# Fitting a minibinder to the helical face of a RES domain protein

The surface covered by the binder was a largely helical patch on a RES domain-containing protein from Verrucomicrobiota. Its middle was mostly nonpolar, with exposed backbone groups at one end and acidic side chains at the other. The binder, a helical miniprotein of 67 residues, was varied by one or two swaps at a time, and each design was built from the running best and compared with it. All structures and binding effects described here were computed, not measured.

Target sequence: MPAGYEYDLDHRVIDAAAWDHVTLVDLEQYLEEASQLPNDLRGAVEYLDLSEVLSLQISSVGALQLAPWYESLIDRGIRGSVVYAPDDELHELANTVIATCSMIGGGLPDGYRLTRSPVALKDVHCYLERGSEFTQIATESARVA

Starting binder: HPMTLLEFLQANADEPPNDVIEVARRLLQRARGRGAFERIIEAFRRYFSGYPEEYRAAFERVVAEAR

In the starting model, the binder's first helix laid Leu5 and Phe8 against the nonpolar patch around target Leu64, and its second helix added Val23 and Leu27. Binder Glu15 hydrogen-bonded at one end of the site, while binder Arg32 formed a salt bridge with target Asp75 at the other.

## The surface around target Val61

With Val23→Asp/Arg30→Ser, predicted binding to the target got far worse. From the binder's second helix, Val23 had rested on target Val61, Leu64 and Gln65, and Arg30 on target Pro68 and Trp69. The variant could not be placed reliably on the target. Burying a carboxylate among nonpolar groups was probably costly, and serine lacked arginine's reach, but the two effects could not be separated.

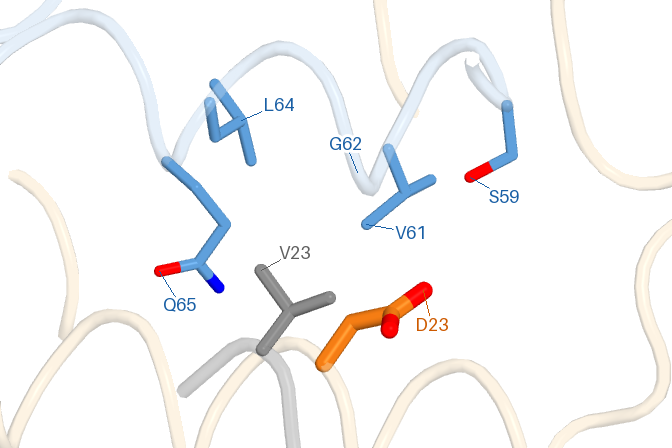
Val23→Asp beside target Val61, Leu64 and Gln65, with the old side chain gray, the new one orange and target residues blue. Here and below, any dashes link polar atoms that lie close in one sampled model; the text counts only contacts that most of the models share.

The binding prediction for Asn12→Gln was a loss. The longer amide, on the first helix, still touched target Val61. Elsewhere, binder Leu9 left Val61, and binder Glu15 lost its hydrogen bonds to target Ser59 and the Ser60 backbone. This suggested a shift in how the binder sat, although those contacts alone need not account for the loss.

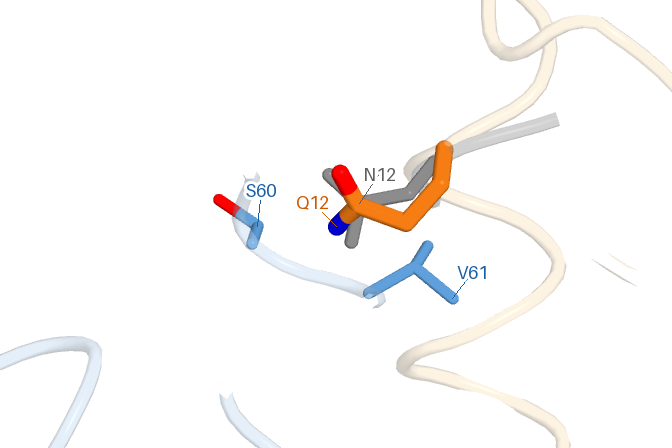
Asn12→Gln beside target Ser60 and Val61.

Given Glu15→Leu, the design was expected to fall far short of the running best. From the loop after the first helix, Glu15 had touched target Val61 and hydrogen-bonded to Ser59 and the backbone of Ser60 and Val61. No dependable bound structure emerged with leucine. Backbone amides at the start of a helix favor a polar partner, which a hydrocarbon side chain presumably denied them.

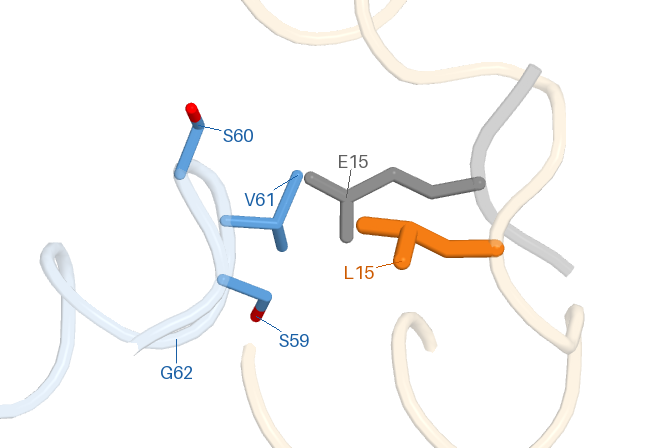
Glu15→Leu near target Ser59, Ser60 and Val61.

The modelled interaction of the Glu15→Phe/Arg32→Leu design lost much of its strength. Phenylalanine could not supply the glutamate's hydrogen bonds, and leucine could not replace the loop arginine that had lain against target Glu71 and paired with Asp75. The binder's position became uncertain, plausibly because polar contacts at both ends were removed together.

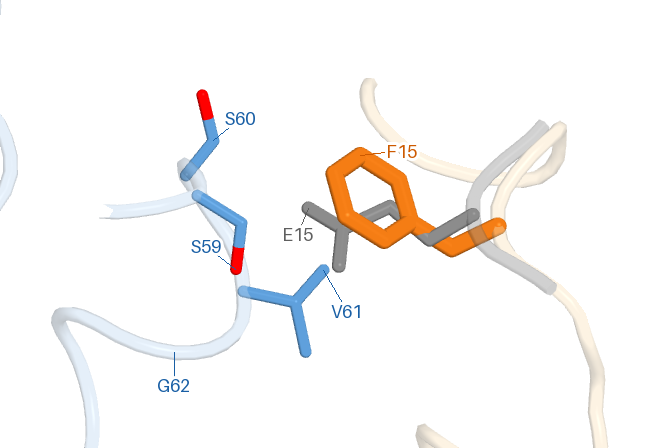
Glu15→Phe with target residues Ser59 through Gly62.

The Glu15→Val/Leu27→Gln design was predicted to lose a great deal of affinity and had no well-defined complex. Besides making position 15 nonpolar, it put an amide on the second helix where Leu27 had nestled among target Leu64, Pro68 and Ile104. Those side chains offered no hydrogen bonds to glutamine, so either swap could have done harm.

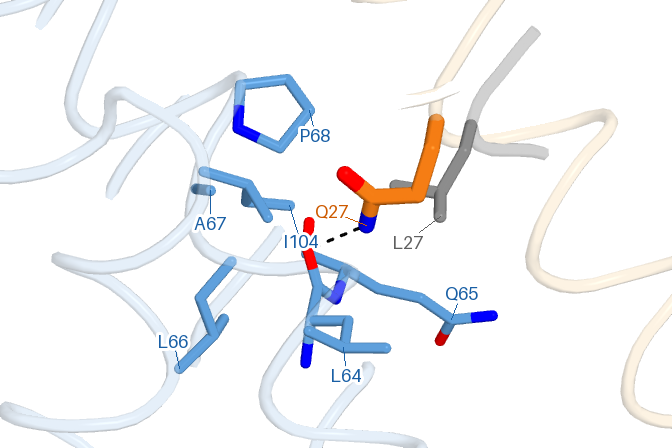
Leu27→Gln among target Leu64, Pro68 and Ile104.

## The central patch and its polar borders

With Phe8→His/Asn12→Arg included, the binder was expected to underperform the running best by a wide margin. Phe8 had spanned target Ser60, Val61, Leu64, Thr96, Thr100 and Met103, while Asn12 had touched Val61. The new contacts could not be assigned with confidence. A smaller, more polar ring and a long, charged neighbor both seemed poorly matched to this surface.

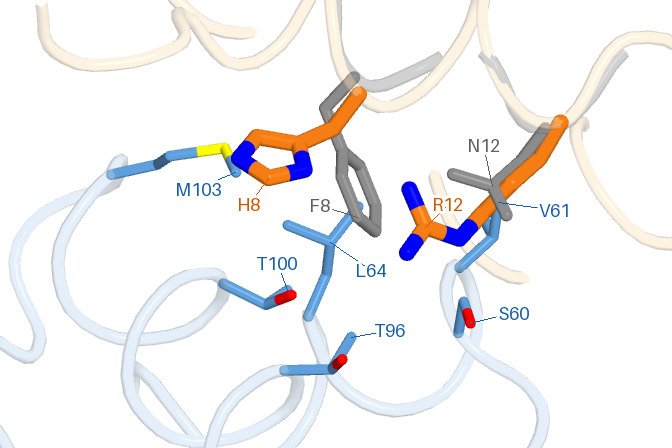
Phe8→His/Asn12→Arg, overlaid on the earlier pose, near target Val61, Leu64 and Met103.

When it came to Leu9→Trp/Arg32→Trp, computed binding became much weaker, and no convincing complex formed. Leu9, on the first helix, had touched target Val61, and Arg32 had faced target Glu71 and Asp75. An indole at position 9 may have crowded the interface, while the one at position 32 gave up a complementary charge.

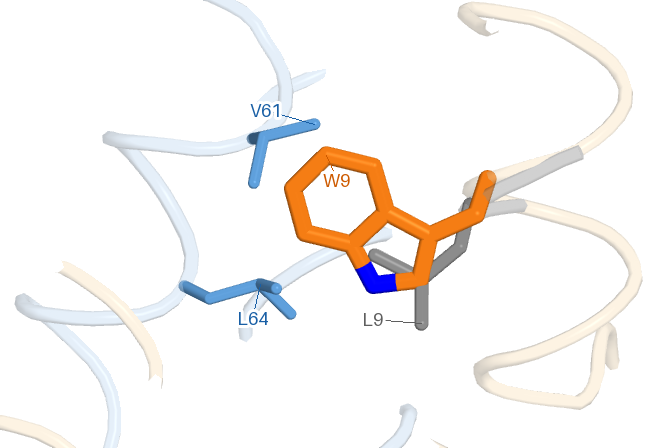
Leu9→Trp, overlaid on the earlier pose, beside target Val61 and Leu64.

The prediction for Glu15→Val/Arg26→Leu was a large loss of binding. Arg26, on the second helix, had formed a salt bridge with target Glu28 and a hydrogen bond with target Gln65. Both swaps exchanged hydrogen-bonding groups for hydrocarbon, a possible reason why the binder found no clear seat.

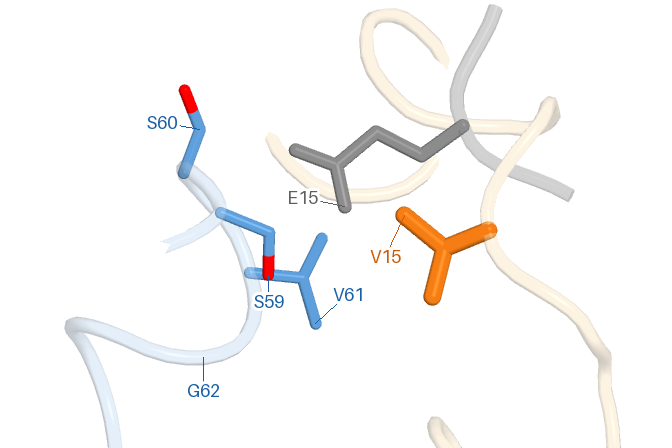
Glu15→Val beside target Ser59, Ser60 and Val61.

Given Asn12→Leu/Arg32→Lys, the design was expected to bind far less well than the running best, and its orientation was unresolved. The old contacts did not readily explain this: leucine could in principle suit target Val61, and lysine kept a positive charge for target Asp75. The starting binder remained the running best.

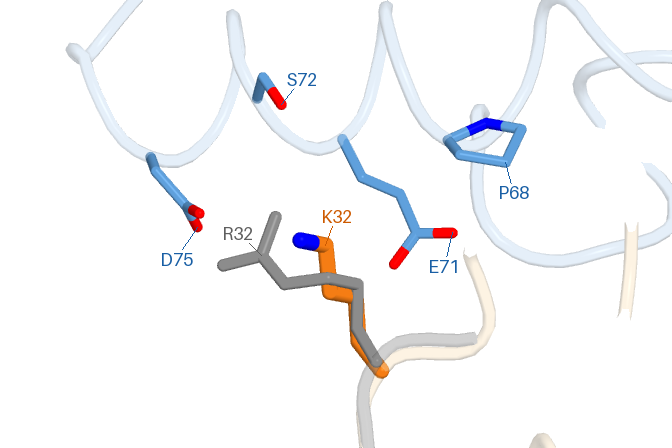
Arg32→Lys, overlaid on the earlier pose, near target Glu71 and Asp75.

## From target Pro68 across to Ile104

The modelled interaction of the Ala31→Met design gained greatly in strength over the running best. Alanine, at the end of the second helix, had made no steady contact, whereas methionine reached target Pro68. Binder Arg34 also formed salt bridges with target Glu71 and Asp75, and binder Ile40 met target Ile104.

In exchange, binder Leu9 left target Val61, and Glu15 gave up its hydrogen bonds to target Ser59 and the Ser60 backbone. The longer nonpolar side chain apparently seated the binder more firmly toward the acidic end of the site, more than repaying those losses. Met31 was carried forward.

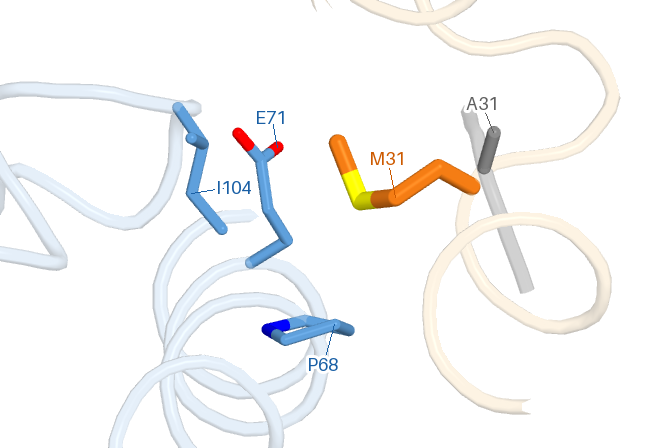
Ala31→Met beside target Pro68, Glu71 and Ile104.

The Phe8→Val/Leu27→Met design was predicted to lose much of that affinity. Of the ring's broad footprint, valine kept only target Leu64, while Met27 retained target Leu64 and Pro68 but lost Ile104. Binder Met3 also left target Met103. New contacts from binder Pro2, Leu5 and Val23 to target Ala99, Met103 and Gln65, respectively, seemed too little to offset a poorly filled center.

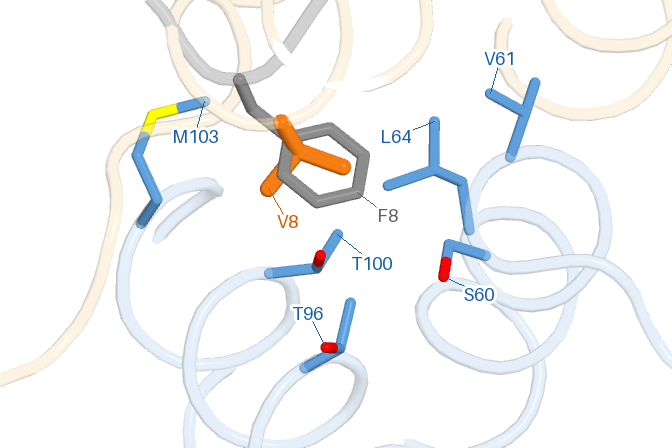
Phe8→Val among target Leu64, Thr96, Thr100 and Met103.

With Glu15→Thr/Leu27→Ile included, the binder was expected to outbind the running best. Threonine preserved the contact with target Val61 and, unlike the earlier replacements there, offered a polar group. Isoleucine kept target Leu64, Pro68 and Ile104 and added Gln65. Binder Val23 also met target Gln65, Arg30 hydrogen-bonded to target Ser72, and Met31 reached target Glu71, although Phe8 left target Val61. A closer fit along the second helix was a plausible cause, but neither swap could be credited alone. Both were kept.

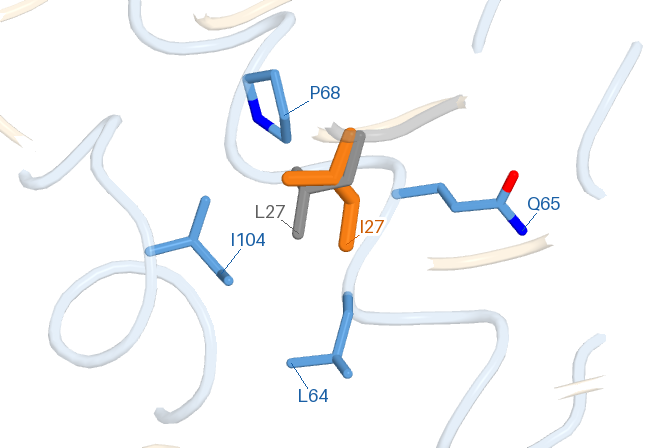
Leu27→Ile near target Leu64, Gln65, Pro68 and Ile104, with the old binder overlaid on the new pose.

## The region of target Leu64 and Met103

For Leu5→Met/Phe8→Asp, predicted binding got far worse, leaving no trustworthy complex. Leu5 had lain on target Leu64 and Ile104, and methionine was a fairly conservative replacement. Aspartate was the likelier culprit, since it put a charge where the ring had covered target Leu64, Thr100 and Met103, but it was not tested alone.

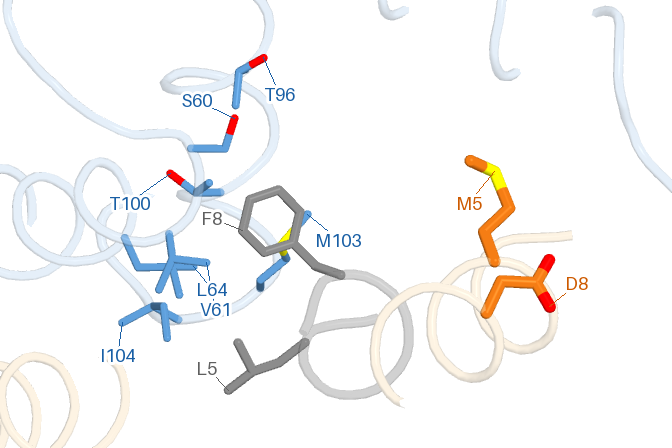
Leu5→Met/Phe8→Asp, overlaid on the earlier pose, near target Leu64, Met103 and Ile104.

The computed verdict on Arg30→Phe/Arg39→Phe was a large loss of binding. Arg30 had lain across target Pro68 and Trp69 while bonding to Ser72, and Arg39, on the third helix, had hydrogen-bonded to the backbone of target Met103 and Ile104. Phenyl rings could donate none of those bonds, which may explain why the design had no settled position.

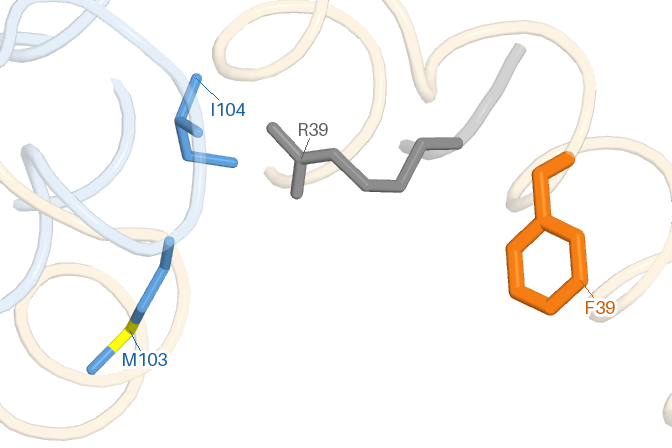
Arg39→Phe, overlaid on the earlier pose, beside target Met103 and Ile104.

Given Val23→Ala/Arg39→His, the design was expected to fall short of the running best. Alanine still touched target Gln65 but no longer reached Val61 or Leu64, and histidine made no steady contact in place of arginine's bonds to the target backbone. Both replacements appeared too short for their sites.

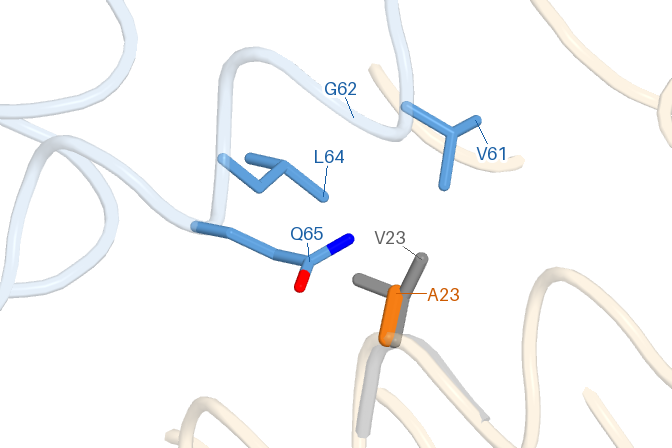
Val23→Ala beside target Val61, Leu64 and Gln65.

The predicted interaction of the Leu9→Phe/Ile27→Val design weakened sharply against the running best. Leu9 had only grazed target Leu64, while Ile27 had contacted target Leu64, Gln65, Pro68 and Ile104. The larger ring may have disturbed packing around the first helix, but with no reliable bound model, the contacts did not identify a cause.

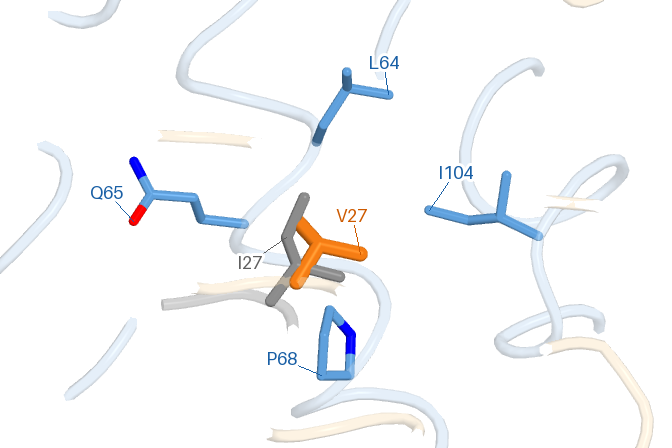
Ile27→Val among target Leu64, Gln65, Pro68 and Ile104.

The Phe8→Thr/Arg26→Leu design was predicted to suffer a large drop in affinity, and its placement was doubtful. Threonine was probably too small to cover the surface from target Leu64 to Met103, in keeping with the other swaps of Phe8. Replacing Arg26, which had leaned on target Gln65, may have added to the cost.

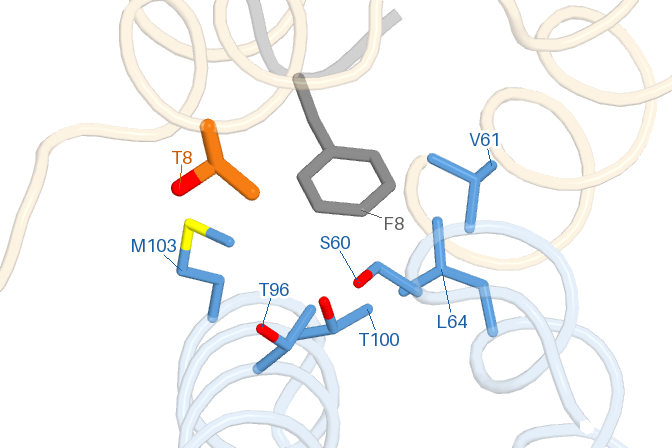
Phe8→Thr near target Leu64, Thr100 and Met103.

With Ile27→Val/Tyr55→Asp included, the binder was expected to outbind the running best. Valine held target Leu64, Gln65 and Ile104 but released Pro68. Binder Phe8 regained target Val61, and Arg30 lost its bond to target Ser72. Position 55, on the fourth helix, made no steady target contact before or after, so the contacts did not clearly explain the gain. Valine was evidently acceptable at position 27 in this setting, which cast suspicion on Phe9 in the earlier pairing. Both new swaps were kept.

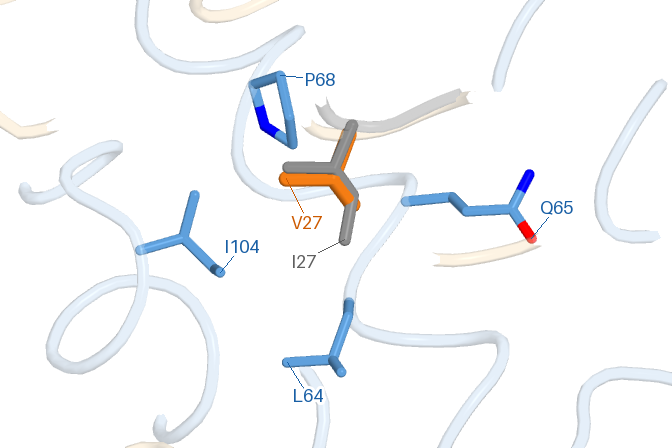
Ile27→Val with target Leu64, Gln65, Pro68 and Ile104.

## The interface as a whole

That design was the best overall. It differed from the start by Glu15→Thr/Leu27→Val/Ala31→Met/Tyr55→Asp and was predicted to bind far better.

Final binder: HPMTLLEFLQANADTPPNDVIEVARRVLQRMRGRGAFERIIEAFRRYFSGYPEEDRAAFERVVAEAR

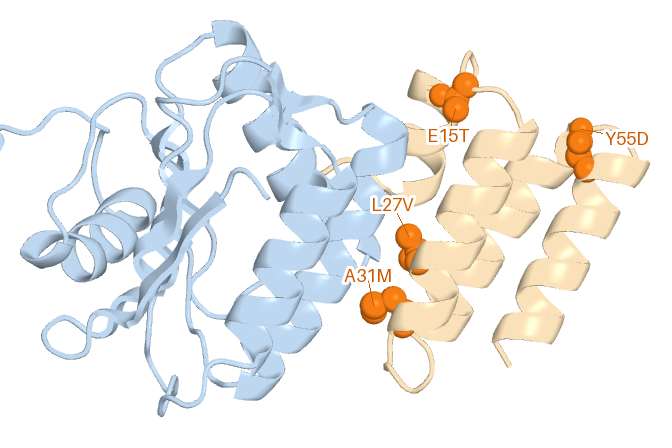
The final complex, with the target pale blue, the binder pale orange and side chains that differ from the start as orange spheres.

The predictions favored a well-filled nonpolar center over target Val61, Leu64, Met103 and Ile104. On the binder, this meant a broad aromatic ring at position 8 and branched aliphatic residues at 23 and 27, supported by Met3, Leu5 and Ile40. Extending that cover to target Pro68 with Met31 was the only gain traceable to a single swap.

Around the center, the predictions favored polar groups matched to their surroundings: compact Asn12 and Thr15 near target Val61, Arg26 against target Gln65, Arg30 across target Pro68 and Trp69, Arg34 opposite target Glu71 and Asp75, and Arg39 at the backbone of target Met103 and Ile104. They disfavored a longer side chain at 12 or a nonpolar one at 15. On the less direct evidence of paired swaps, they also argued against shrinking Phe8 or Val23, placing charged or polar groups in the center, putting a bulky ring at 9, and trading the bordering arginines for shorter or nonpolar residues.